Designing a nanobody against a Chitinophaga HTH domain-containing protein

The target, an HTH domain-containing protein from Chitinophaga: MHAYKVIYHLKKISQSIGRTSTGTPKELAQKLNICERQVHRYIQLLKRLGSPIDYCRKRKSYYYKIKGHFSAEFTPFEEENTH

The starting nanobody, numbered sequentially along its chain: QVQLQESGGGLVQAGGSLRLSCAASERIPLGYTMGWFRQGPGKEREFAAAIQLLLGWTYYADSVKGRFTISRDNDKNTVYLQMNSLKPDDTAVYYCAARRPRGYDAILLPEAYGYWGQGTQVTVSS

Backbone model:
């Protein structure tokens, strides 16, 4: 039953990671109106789905760590033309 | 048990295009990743492209980046590989594969994929 919420948060977090604009885990939790523990759980789930996420303290954001042997695109492909 | 069936292979001249399809016999869980591997004459099977079904993340080998595009239609249980600007070196049997959720590095590894199609031949003549 909570699948809609999980998918919603995964997409929102993934989008923010792609822009390198998540903020700290605390700030991301506040933006999504969830607790920091839930943010950690969502980050771990994104990693299990195949996402190479790290955290940069200088930029205060999660980001994608991309290998140089192949390319990957982590922007949501299904996002409509909303501006 | 899920069965994967490739189609769309064939003979094409260099510079041409082909579109491969991979249909699954039943719905694949959206946490899975589906991909394409290829095996040329006398070569080992190598990664070409993959797509994460839930979030639409795409992954490409450097050798095909910019020329190949992977896409999915989850309602049809199908993934596609649009291959443009084909070269003789692209000649191979192309295999569709699916893997359960795993870490990022596993995307490249044939052994991380639990479901495989029978393959479709793509031949690019010069």
């Amino acid at each position: 039953m909570h699948a809609y919420k999980v998918i919603y948060h995964l997409k929102k977090i993934s989008q923010s990671i792609g822009r390198t604009s998540t903020g700290t885990p605390k700030e991301l939790a506040q933006k999504l109106n969830i607790c920091e523990r839930q943010v950690h759980r969502y980050i771990q789930l994104l990693k299990r789905l195949g996402s190479p996420i790290d955290y940069c303290r200088k930029r205060k954001s999660y980001y994608y760590k991309i290998k140089g042997h192949f390319s990957a695109e982590f922007t949501p492909f299904e996002e409509e033309n909303t501006h | 048990q899920v069965q994967l069936q490739e189609s769309g292979g064939g003979l094409v001249q260099a510079g041409g295009s082909l579109r491969l399809s991979c249909a699954a016999s039943e719905r694949i869980p959206l946490g899975y990743t589906m991909g394409w591997f290829r095996q040329g004459p006398g070569k080992e099977r190598e990664f070409a492209a993959a797509i994460q079904l839930l979030l639409g993340w795409t992954y490409y080998a450097d050798s095909v980046k910019g020329r190949f595009t992977i896409s999915r239609d989850n309602d049809k249980n199908t993934v596609y590989l649009q291959m443009n600007s084909l070269k003789p070196d692209d000649t191979a049997v192309y295999y569709c594969a699916a893997r359960r959720p795993r870490g990022y590095d596993a995307i490249l590894l044939p052994e991380a994929y639990g479901y495989w199609g029978q393959g479709t031949q793509v031949t690019v003549s010069s």

Every structure and binding outcome here is a computed prediction, and none is measured.

1. How does R102A alter the way the binder recognises the target? Predicted recognition improves, and we keep the swap. In CDR3, Arg102 forms backbone hydrogen bonds with target Arg48 and Gly50, and alanine retains the first. Such bonds need no long side chain, and shedding a positive charge near Arg48 may ease repulsion.

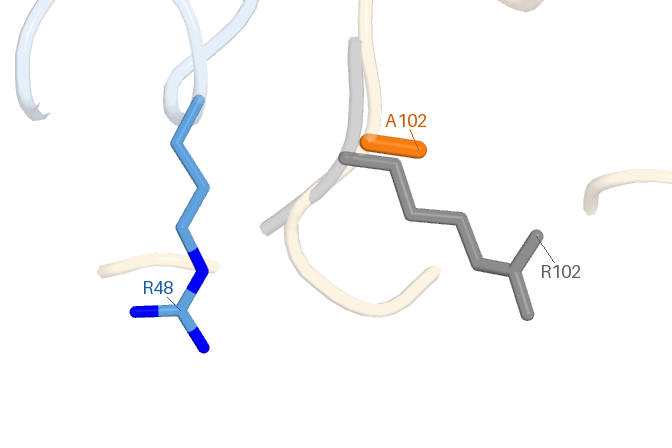
R102A beside target Arg48, with the old side chain gray, the new one orange and target residues blue. These views use one predicted model apiece and draw its polar contacts as dashes; the text follows the consensus of the predictions, so the two can differ.

2. Is W57F+Y104F likely to hurt the interaction? Yes, it is predicted to bind worse than the best design so far. Phenylalanine has no side-chain hydrogen-bond donor, so CDR2's Trp57 gives up its bond to target Ser14, and CDR3's Tyr104 its bond to the target's Lys67 backbone. Packing also shrinks at 104, and we cannot apportion the blame.

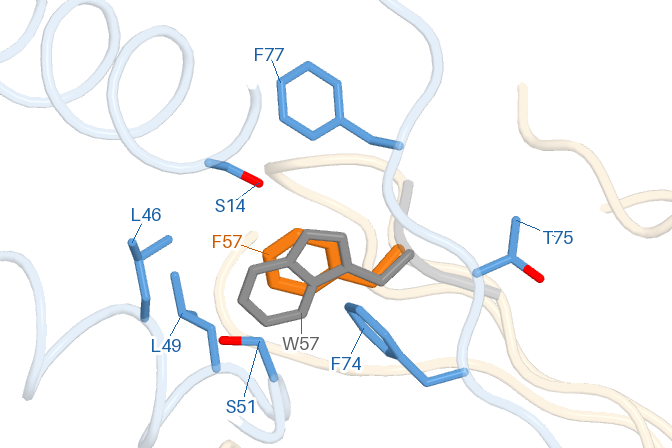
W57F among target Ser14, Leu46, Leu49 and Phe74.

3. Does L55A at least match the best design so far? No, predicted binding falls far short. Leu55 in CDR2 only grazes target Leu10, Lys11, Leu46 and Leu49, yet with alanine the binder cannot be placed reliably. This largely oily patch may need a longer side chain to cover it.

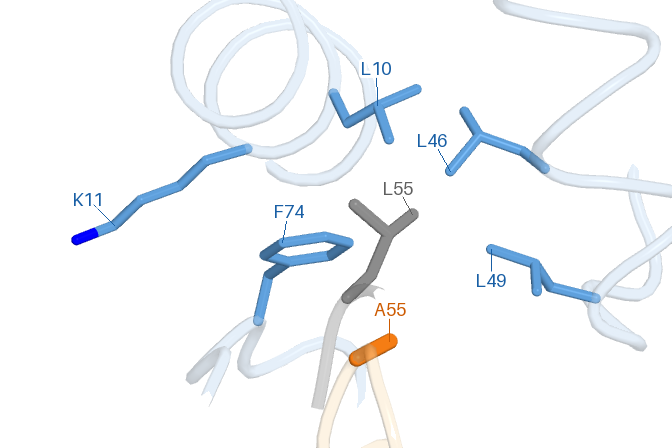
L55A near target Leu10, Lys11, Leu46 and Leu49.

4. What does Y59W do to affinity? It sharply lowers predicted affinity. CDR2's Tyr59 hydrogen-bonds to the target's Gly50 backbone and lies against Phe70, Ala72 and Phe74. Tryptophan leaves the binding mode uncertain, perhaps because it is bulkier and lacks the hydroxyl.

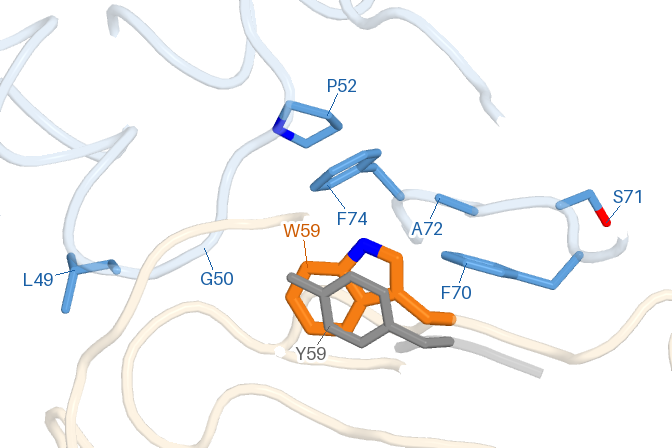
Y59W with target Gly50, Phe70, Ala72 and Phe74.

5. How does R99S change recognition? It improves in the model, and the swap joins R102A. CDR3's Arg99 merely brushes target Gly50, and serine makes no lasting contact, but binder Gly103 gains a backbone hydrogen bond with target Arg48. A smaller residue may let the loop settle.

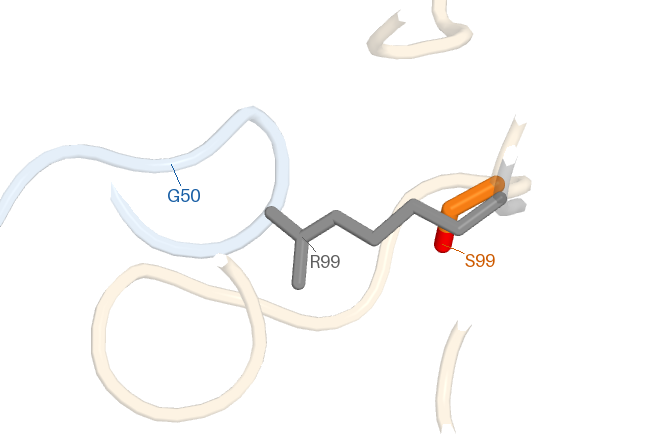
R99S near target Gly50.

6. Should we expect T58V to hurt? Yes, predicted binding is far worse. Valine resembles CDR2's Thr58 in shape, yet the backbone hydrogen bond with target Glu73 fades to a faint contact, and binder Trp57 loses its bond to the target's Phe74 backbone. Threonine's hydroxyl may help hold this stretch in position.

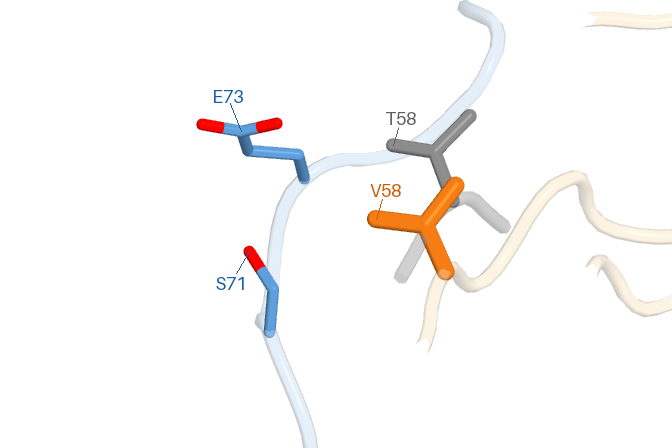
T58V beside target Ser71 and Glu73.

7. Does L55P hold its own against the best design so far? No, it is predicted to be much weaker. Leucine's light contacts around target Leu10 and Leu46 give way to an uncertain placement. Proline has little reach, like alanine, and may also distort CDR2.

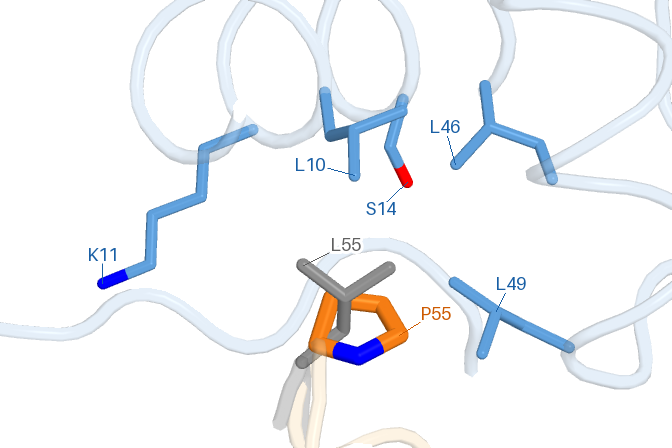
L55P laid onto the earlier design's pose, near target Leu10, Lys11 and Leu46.

8. What happens to affinity with W57Y+Y59T? Predicted affinity drops steeply, and no dependable complex emerges. Binder Trp57 spans target Leu46, Leu49, Gly50, Ser51 and Phe74, with Tyr59 covering Phe70 nearby. Both swaps shrink the side chain, probably leaving too little to cover this surface.

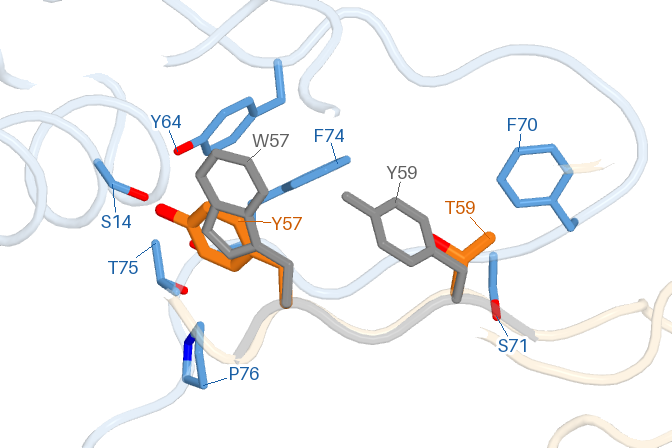
W57Y+Y59T laid onto the earlier design's pose, with target Ser14, Phe70 and Phe74.

9. How does Q52N affect recognition? Modelled recognition worsens greatly. CDR2's Gln52 rests against target Leu49, whereas the shorter asparagine hydrogen-bonds to that residue's backbone. Binder Trp57 meanwhile loses its bond to target Phe74, so the new bond apparently fails to repay what is lost.

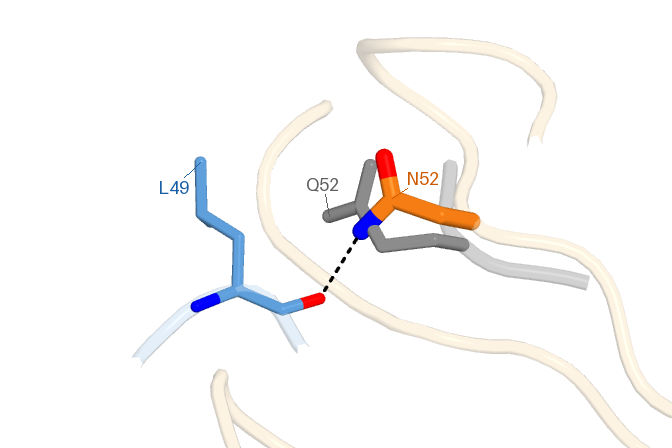
Q52N beside target Leu49.

10. Is W57Y alone likely to do harm? Yes, predicted binding suffers badly, and the binder's position becomes unclear even with Tyr59 intact. Tyrosine is aromatic and can donate a hydrogen bond, but it probably cannot reproduce both tryptophan's breadth and its link to target Ser14.

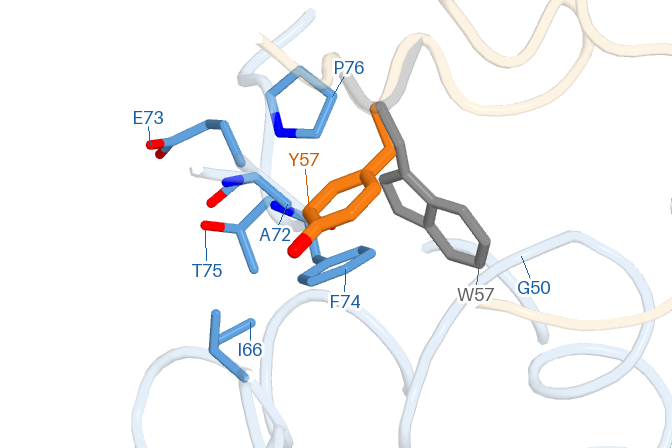
W57Y laid onto the earlier design's pose, near target Gly50, Ala72 and Phe74.

11. Does W57F+Y104F, now alongside R99S, equal the best design so far? No, its predicted binding is far poorer. The swaps again remove the groups that can bond to target Ser14 and Lys67, and this time no trustworthy arrangement is found.

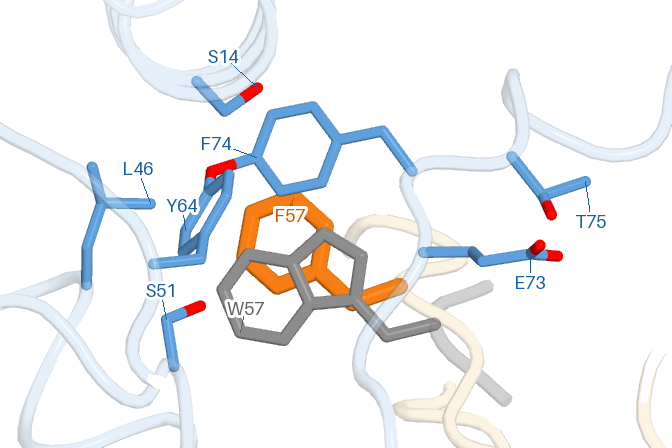
W57F with target Ser14, Leu46, Ser51 and Phe74.

12. What does Y104L do to affinity? The predicted loss is large. Binder Tyr104 spreads across target Gly50, Ser51, Pro52, Lys67, Phe70 and Phe74, while the leucine design has no settled placement. An oily side chain seems insufficient without the ring and hydroxyl.

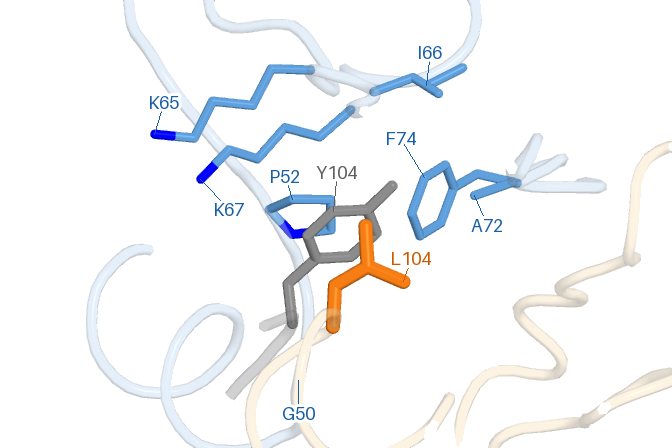
Y104L among target Gly50, Pro52, Lys67 and Phe74.

13. How does D105E alter recognition? It becomes much worse in the prediction. CDR3's Asp105 forms a salt bridge with target Lys67, but glutamate holds no steady contact, and binder Tyr104 loses its bond to the same lysine's backbone. The charge is unchanged, so the added length is the likely problem.

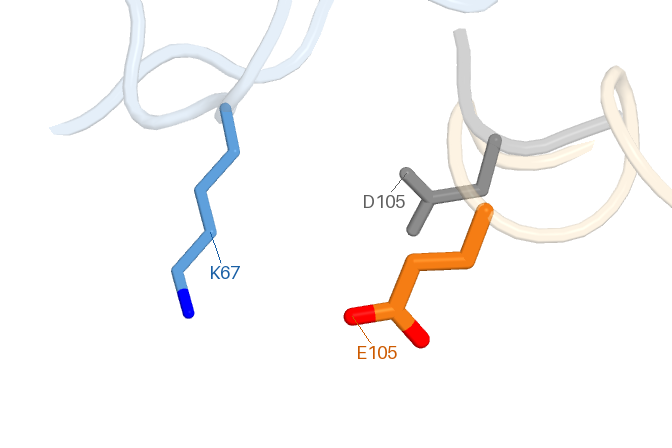
D105E near target Lys67.

14. Would T33P be expected to hurt? Yes, it severely weakens predicted binding and leaves the complex ill-defined. CDR1's Thr33 only skims target Leu49, which hardly explains the loss. Proline may instead disturb the binder's own backbone.

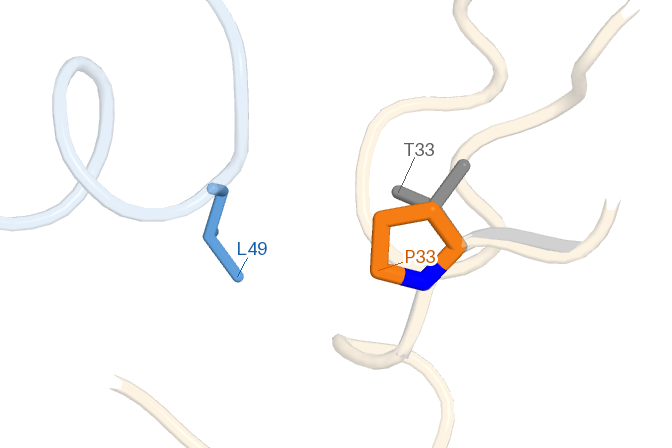
T33P laid onto the earlier design's pose, near target Leu49.

15. Is L54G at least as good as the best design so far? No, it is predicted to bind far less well. CDR2's Leu54 leans on target Ile7 in a helix, and with glycine the docking is unreliable. Glycine removes that hydrophobic contact and may loosen the loop.

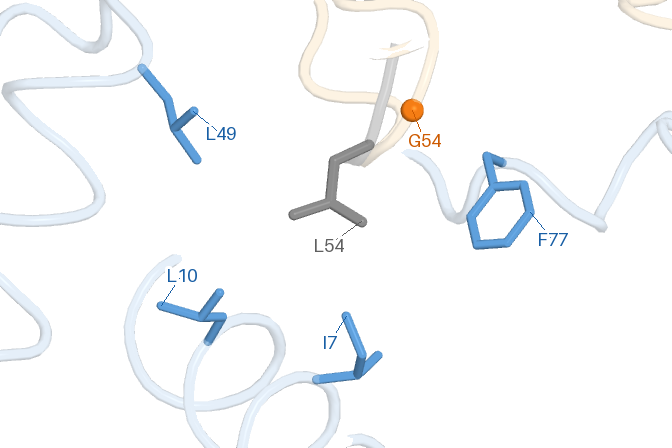
L54G near target Ile7, Leu10 and Leu49.

16. Where does P101D+Y104S take affinity? Far down, by prediction, with no convincing complex. In CDR3, Pro101 hydrogen-bonds through its backbone to target Arg48, and aspartate may relax that turn. Serine removes Tyr104's ring from target Pro52 and Phe70. Either swap could be responsible.

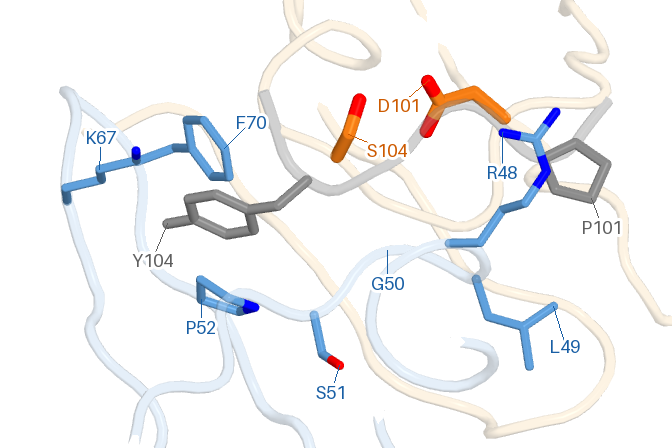
P101D+Y104S laid onto the earlier design's pose, with target Arg48, Pro52, Lys67 and Phe70.

17. How does G31A+L55M change recognition? Predicted recognition improves, and both swaps are carried forward. CDR1's Ala31 just brushes target Leu49, as glycine does, while the flexible Met55 nestles against target Leu10 and Lys11, which leucine only grazes. The binder also shifts: Trp57 trades target Phe74 for Phe70 and Ala72, and Thr58 pairs with target Ser71 instead of Glu73. Methionine's reach is a plausible cause, but neither swap is tested alone.

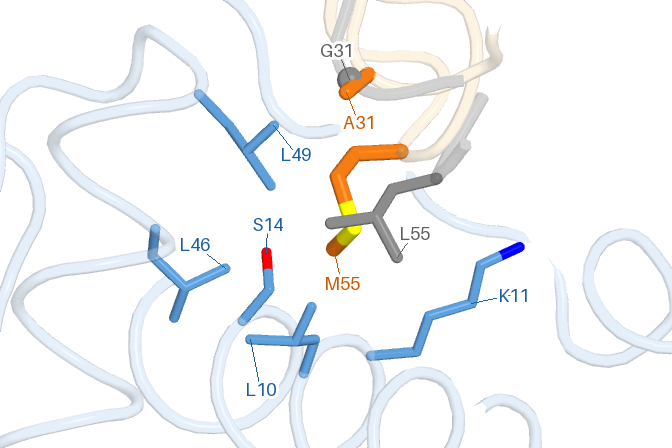
G31A+L55M, with target Leu10, Lys11, Leu46 and Leu49.

18. Is I107Y likely to damage the interaction? Yes, predicted binding declines steeply. CDR3's Ile107 sits against target Gly50, and tyrosine exchanges this for a hydrogen bond to the target's Leu49 backbone. Although binder Met55 gains contact with target Leu46, the compact hydrophobic fit seems to matter more.

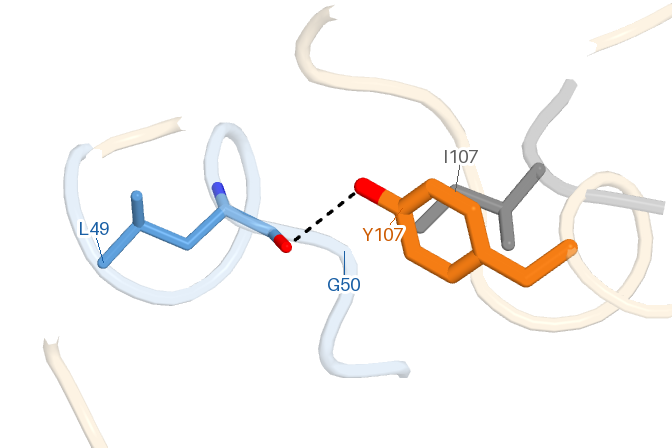
I107Y beside target Leu49 and Gly50.

19. Does S99I measure up to the best design so far? No, predicted binding is worse. Neither residue keeps steady contact with the target, but binder Leu54 loses touch with target Ile7. The effect is presumably indirect, and serine fares better here than either larger residue tried.

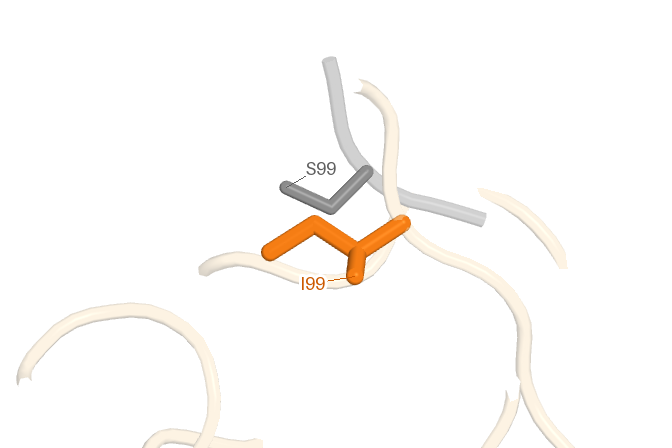
S99I, with no target residue close enough to be drawn.

The best design overall is design 17, carrying G31A+L55M+R99S+R102A. It is predicted to bind far better than the start, with a confidently modelled interface.

Its sequence: QVQLQESGGGLVQAGGSLRLSCAASERIPLAYTMGWFRQGPGKEREFAAAIQLLMGWTYYADSVKGRFTISRDNDKNTVYLQMNSLKPDDTAVYYCAASRPAGYDAILLPEAYGYWGQGTQVTVSS

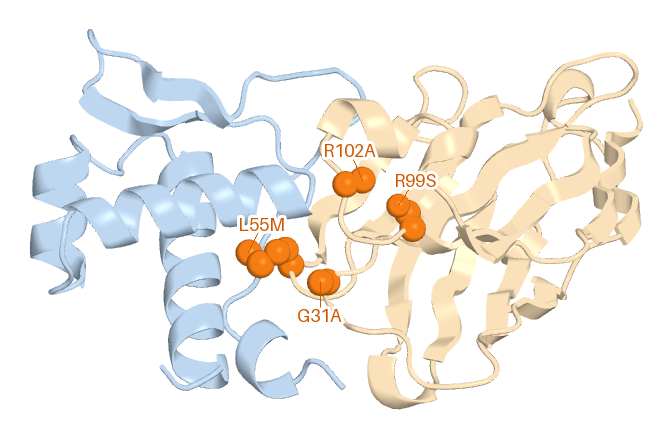
The final complex, with the target pale blue, the binder pale orange and side chains that differ from the start as orange spheres.

So what does this target want from a binder? The predictions favor a CDR2 that covers its hydrophobic helical surface, with binder Leu54 on Ile7, Met55 on Leu10 and Lys11, and Gln52 on Leu49. They favor tryptophan at binder position 57, bonding to target Ser14 and spanning Leu46 to Phe70, and tyrosines at 59 and 104, which both meet target Phe70. Backbone pairing also carries the interface, joining binder Thr58 to target Ser71, Tyr60 to His69, and Ala102 to Arg48 and Gly50.

In CDR3, the predictions favor small, uncharged residues at 99 and 102 and isoleucine at 107. They prefer aspartate to glutamate at 105, although its salt bridge is not among the final contacts. They weigh against replacing the three central aromatics, trimming 54 or 55, placing proline at 33 or 55, and trading packing for a new hydrogen bond at 52 or 107. Even a look-alike, such as valine for Thr58, can be costly in the model.